# A helical minibinder against a Streptomyces S1 motif protein

The target was an S1 motif domain-containing protein from Streptomyces sp. NL15-2K, possibly just one domain of it. Its site combined exposed nonpolar side chains with charged neighbors.

Target sequence: MTIRDHQELDVTVVAVARVGVMVEAAGGTGFIDQLKHPSWWDENIAPPRVGDQLHVVVLDASREPPRFSALRRDIDIARRLRDAGP

Starting binder, 63 residues: SELRDMRRLFRAFLEQRRPGEGFAEFYRRQVREHGELALSFTEAELDALDEMFDDAAEEIENQ

This is the structural model for those sequences.
Amino acid sequence: MTIRDHQELDVTVVAVARVGVMVEAAGGTGFIDQLKHPSWWDENIAPPRVGDQLHVVVLDASREPPRFSALRRDIDIARRLRDAGP
Amino acid sequence: SELRDMRRLFRAFLEQRRPGEGFAEFYRRQVREHGELALSFTEAELDALDEMFDDAAEEIENQ
Repeated sequence: MTIRDHQELDVTVVAVARVGVMVEAAGGTGFIDQLKHPSWWDENIAPPRVGDQLHVVVLDASREPPRFSALRRDIDIARRLRDAGP
Repeated sequence: SELRDMRRLFRAFLEQRRPGEGFAEFYRRQVREHGELALSFTEAELDALDEMFDDAAEEIENQ
């Protein structure tokens, strides 16, 4: 999987652990810690389950597995960073 | 629920941590002072939570 920091992608949850979820995108896996899913911050949002599809942003592509966030705040920050241009 | 208990633990960390104290250090201090807590973690889980909760606490502080 060839990904970069601040890149957005769609992923599918493949495993749920106490501290977060493993997800899969085309050709690779990633990890979303439980604080990087909206259910941590909003009790009206269900925790992620295996099979859920999530829109996420890459926080750290250098980690193994790469780290993603499903938080609106993090997606908005990444969009601003990409929109600042070269 | 476990998620609710985890959130409570995070809030307690934010409110009661000492200056410079990370989550793993806070958790171990709580166990020492008050005995076993409602939640227990493996070492791997505690290491993950230490990173996660410390980062989140810093983000909140910097807002």

The binder's helix 1 lay against the target's W40, while its helix 3 covered the target's V19 and L35. The target's R18 met both helices and a binder loop. All structures and outcomes were computed, so every statement about binding is a prediction from a modeled interface, not a measurement.

Each step made swaps in the parent sequence, meaning the best design so far, and was compared with it.

## Around the target's W40 and R18

Step 1 combined R4L, R7E, E45Q and Q63V. The binder's R4 and E45 had formed salt bridges with the target's E43 and R18, respectively. Its R7 had hydrogen-bonded to the target's backbone at S39 and W40, and its Q63 had grazed the target's R73. The variant was predicted to bind much more weakly. No reliable pose emerged, though lost charge pairs and a new acid near the target's E43 were plausible causes.

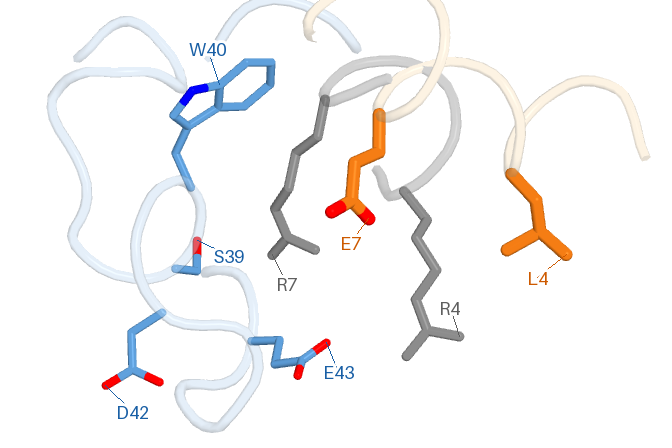
R7E and R4L overlaid on the parent's pose near the target's S39, W40 and E43, with old side chains gray, new ones orange and target residues blue. Here and below, any dashes link polar atoms that lie close in one sampled model; the text follows the consensus of the predictions, so the two can differ.

Step 2 made L3Q and M52L, where the leucine had touched the target's W40 and the methionine its V19, D33 and Q34. A weaker binder was expected. The binder's Q3 gained hydrogen bonds to the target's S39, but its R7 lost one there, and its L52 reached only the target's D33. The new polar contacts apparently could not repay the losses.

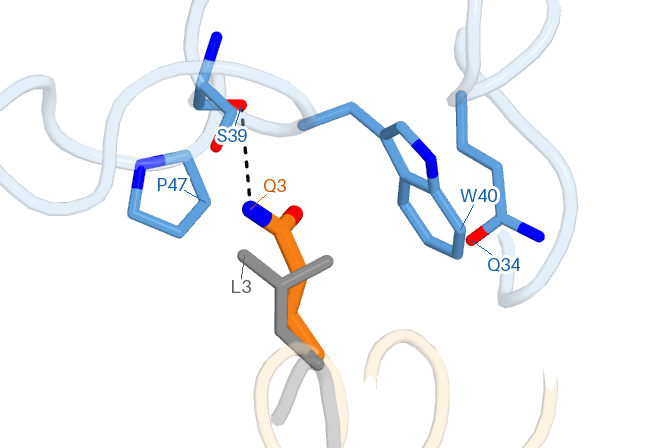
L3Q beside the target's Q34, S39, W40 and P47.

Step 3 brought E2W, L3F, E45I and F53R. Both glutamates had paired with the target's R18, the leucine had met its W40, and the phenylalanine its L35 and W40. This design was predicted to bind far more weakly and could not be placed with confidence. Stripping acids from an arginine while putting charge on a nonpolar patch may have been too costly.

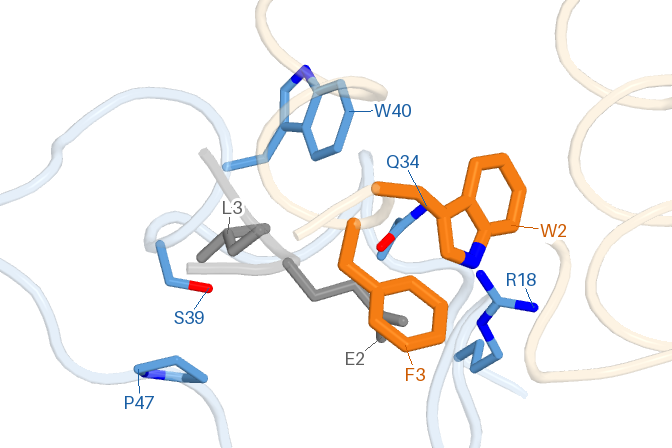
L3F and E2W overlaid on the parent's pose near the target's R18 and W40.

Step 4 tried E2Y, F41L, E45K and L49I. The old residues at the first three positions had contacted the target's R18, and the leucine its V19. The result was expected to be a much weaker binder. Its pose was uncertain, but a lysine replacing an arginine's acidic partner could have introduced repulsion.

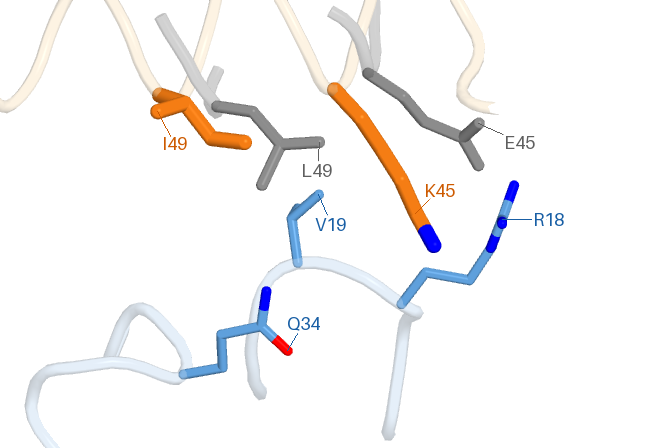
E45K and L49I overlaid on the parent's pose near the target's R18 and V19.

## The nonpolar face and its edges

Step 5, still on the starting design, paired M6L with A24K. The methionine had rested on the target's W40, while the alanine, in helix 2, had no consistent target contact. The pair was predicted to bind more tightly and was carried forward. The leucine kept the same partner and the lysine found none, so the contacts did not explain the gain.

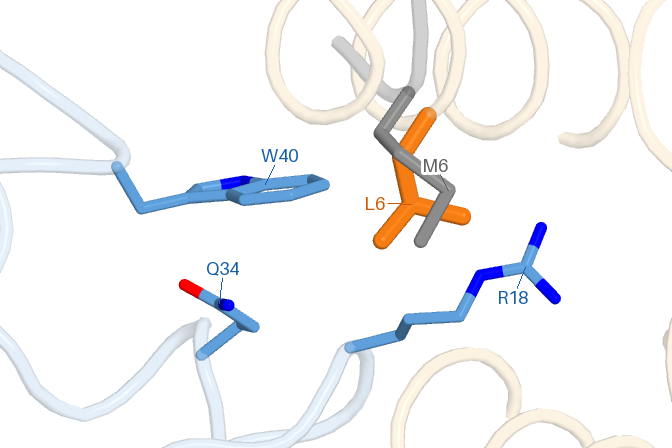
M6L near the target's R18, Q34 and W40.

Step 6 was A48M alone, at an alanine that had touched the target's V19. It was expected to give a stronger binder and joined the parent sequence. The methionine kept that contact and also reached the target's F31, probably burying nonpolar surface that a methyl group had left open.

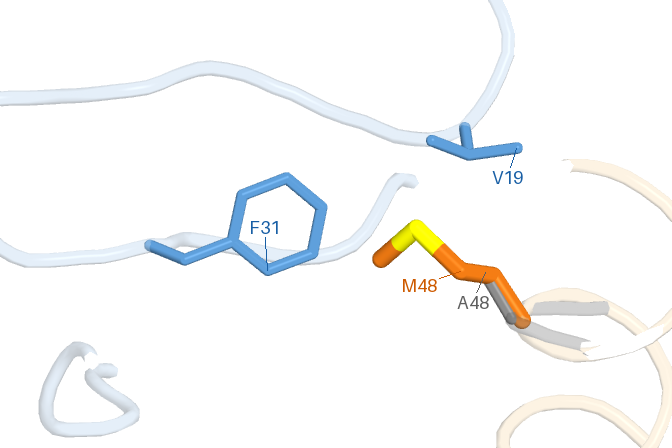
A48M with the target's V19 and F31.

Step 7 combined R4N, E45Y, M48Q and E59Y. The arginine had by now only brushed the target's E43, the glutamates had paired with its R18 and R73, and the methionine had covered its V19 and F31. The variant was predicted to bind much more weakly. With no dependable pose, lost salt bridges and a polar amide on the nonpolar patch both remained suspects.

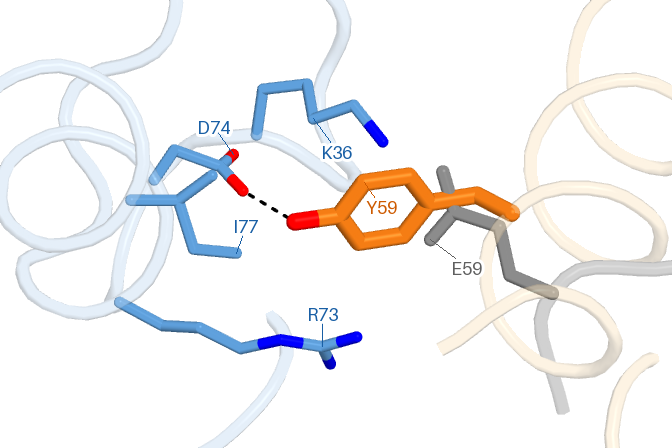
E59Y near the target's K36, R73, D74 and I77.

Step 8 made only F53L, replacing the ring that lay against the target's L35 and W40. A far weaker binder was expected, and no convincing complex formed. Leucine was evidently a poor substitute in this parent sequence, although the missing pose left the reason open.

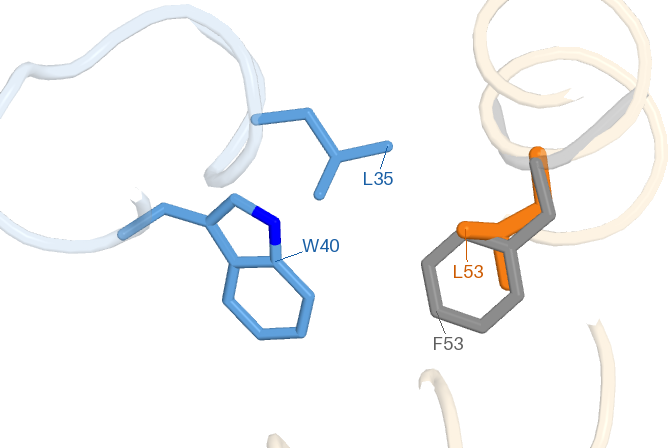
F53L beside the target's L35 and W40.

Step 9 introduced D5E, L6M, D54N and A56Y. Neither aspartate had a lasting target contact, the leucine had met the target's W40, and the alanine had skimmed its L35. This design was predicted to bind more tightly and became the parent sequence. The binder's Y56 lay against the target's L35 and W41, and its restored M6 touched the target's R18 as well as W40. Broader coverage probably helped, but no single swap could be credited.

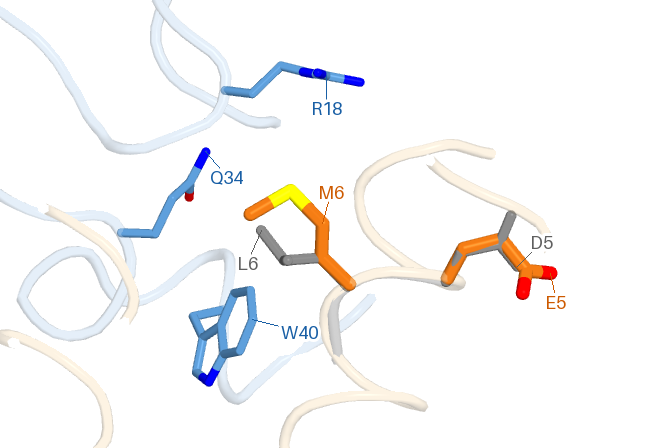
L6M and D5E near the target's R18, Q34 and W40.

Step 10 tested F53I, again at the ring facing the target's L35 and W40. It was predicted to bind about as tightly and was not kept. The isoleucine only grazed the target's L35, while the binder's L3 picked up the target's Q34 and P47. The ring was therefore dispensable here. Side-chain shape or the newer parent sequence might explain the contrast with leucine.

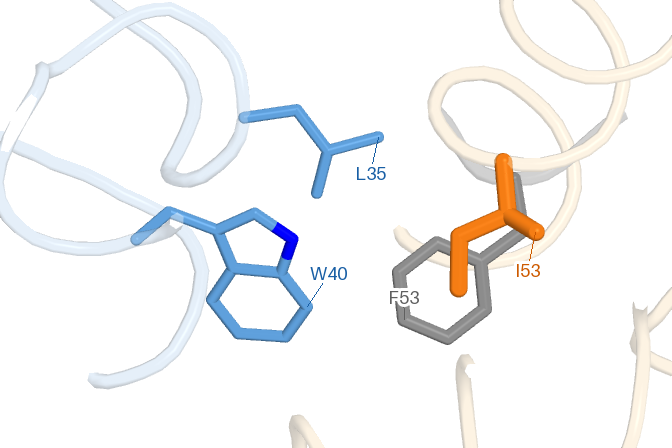
F53I beside the target's L35 and W40.

## The target's arginines and nearby surface

Step 11 paired F41Y with E45I. The phenylalanine had leaned on the target's R18, and the glutamate had paired with that arginine while touching the target's V19. The variant was expected to be a much weaker binder. The isoleucine kept only the valine contact, the tyrosine scarcely reached the arginine, and the binder's S40 lost its backbone hydrogen bond to it. Salt bridges to the target's E43 and R67 also vanished, suggesting that disturbing the R18 contacts loosened the wider interface.

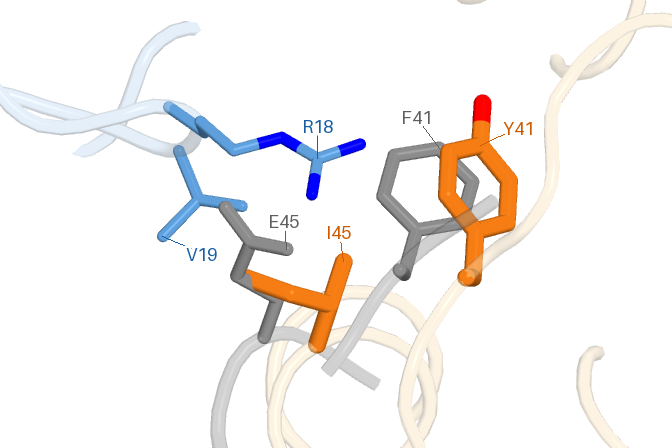
E45I and F41Y with the target's R18 and V19.

Step 12 made E51W and Y56M. The glutamate had bridged the target's R63 and R67, and the tyrosine had covered its L35 and W41. The design was predicted to bind more weakly. The methionine kept the tyrosine's partners and added the target's R73, whereas the tryptophan merely rested against its R63. Lost charge pairing was a likely cost, though the swaps were not separated.

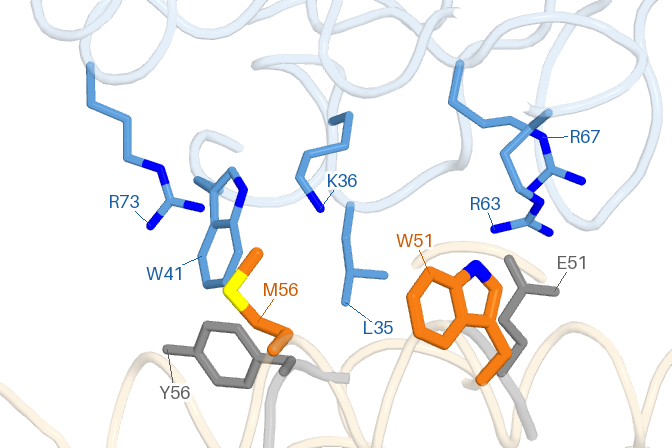
Y56M and E51W among the target's L35, W41, R63, R67 and R73.

Step 13 combined E2Q, M6E, F41Y and E45M. All the old residues had contacted the target's R18, with the methionine also on its W40 and the helix 3 glutamate on its V19. A far weaker binder was expected, and its placement was unresolved. The new acid at position 6 apparently could not make up for so much change around the arginine.

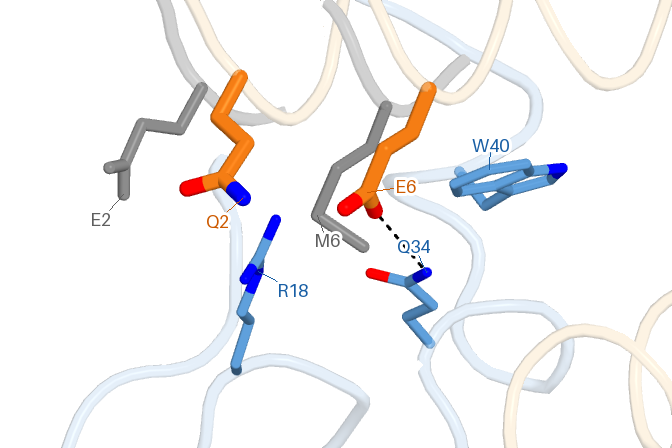
M6E and E2Q near the target's R18, Q34 and W40.

Step 14 tried E2R, M6D, L39I and Y56A. The glutamate had paired with the target's R18 and the leucine had brushed it. The methionine had touched the target's R18 and W40, and the tyrosine its L35 and W41. This variant was predicted to bind more weakly. The binder's D6 formed a salt bridge with the target's R18, but its R2 put a like charge alongside. Its A56 hardly reached the target's L35, and its F10 lost the target's L35 and W41. Repulsion and thinner packing may both have contributed.

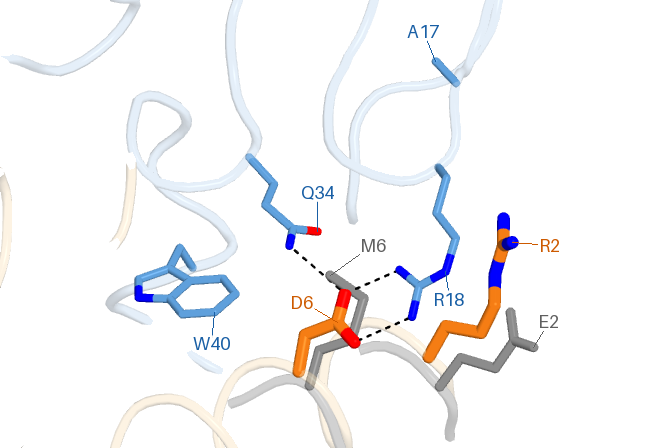
M6D and E2R near the target's R18, Q34 and W40.

Step 15 made F41D and M52F, where the phenylalanine had met the target's R18 and the methionine its D33 and Q34. It was expected to yield a much weaker binder, and no trustworthy pose was found. An acid may have been no substitute for the ring's packing, or the new ring may have crowded the interface.

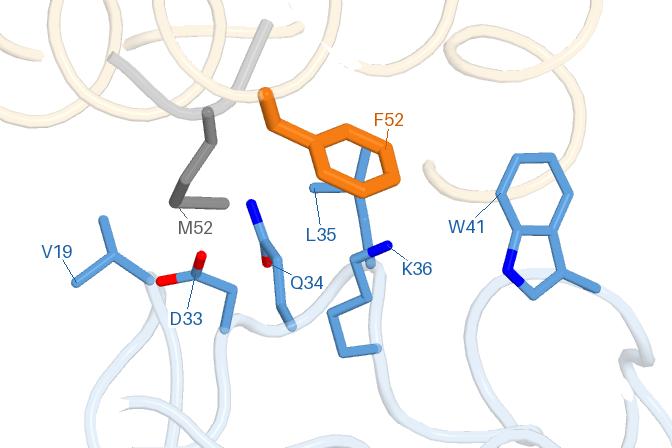
M52F near the target's V19, D33, Q34 and L35.

Step 16 was E59W, replacing a salt bridge to the target's R73. Predicted binding was essentially unchanged, and the parent sequence stayed. The tryptophan lay against the same arginine, perhaps trading charge pairing for a comparable aromatic contact.

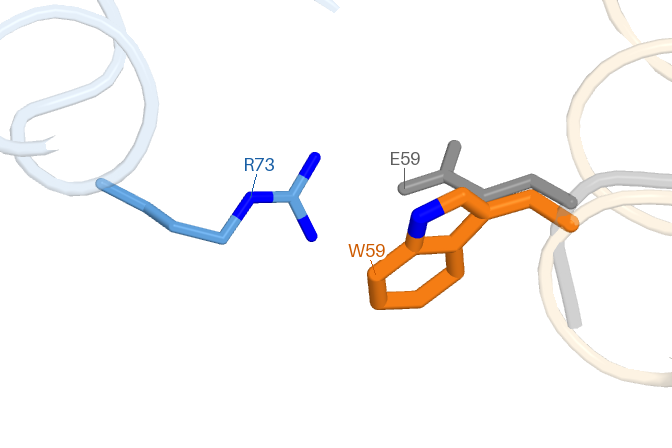
E59W beside the target's R73.

## What the target wants

The best design came from step 9 and carried D5E, A24K, A48M, D54N and A56Y. It had a confidently modeled interface and was predicted to bind far more tightly than the start.

Final sequence: SELREMRRLFRAFLEQRRPGEGFKEFYRRQVREHGELALSFTEAELDMLDEMFNDYAEEIENQ

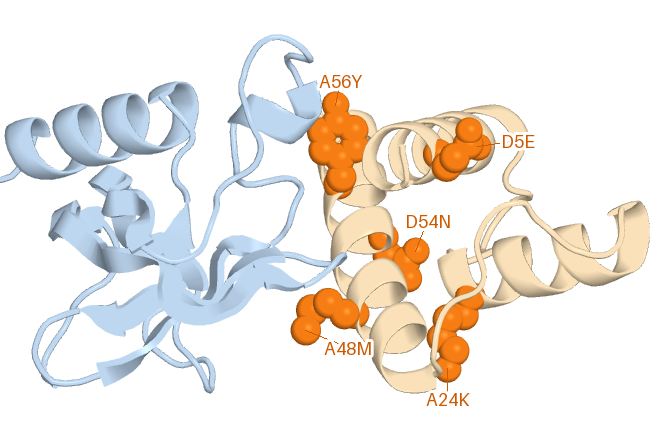
The final complex, with the target pale blue, the binder pale orange and side chains that differ from the start as orange spheres.

The predictions favored broad nonpolar coverage. The binder's L3, M6 and F10 surrounded the target's W40, with the binder's R7 bonding to the nearby backbone. The clearest gain was the binder's M48, long enough to span the target's V19 and F31. Less directly, they supported a large side chain such as tyrosine at binder position 56, over the target's L35 and W41, and keeping methionine at 52. Phenylalanine was the safest choice at 53, where isoleucine was tolerated and leucine fared badly.

They also favored binder acids at 2 and 45 and phenylalanine at 41 around the target's R18, plus an acid at 51 for the target's R63 and R67. Every variant altering binder position 41 or 45 was predicted to bind much more weakly, although neither was changed alone. Position 59 accepted glutamate or tryptophan. The changes to avoid were positive charge beside the target's R18, loss of that arginine's partners, and polar side chains on the nonpolar face.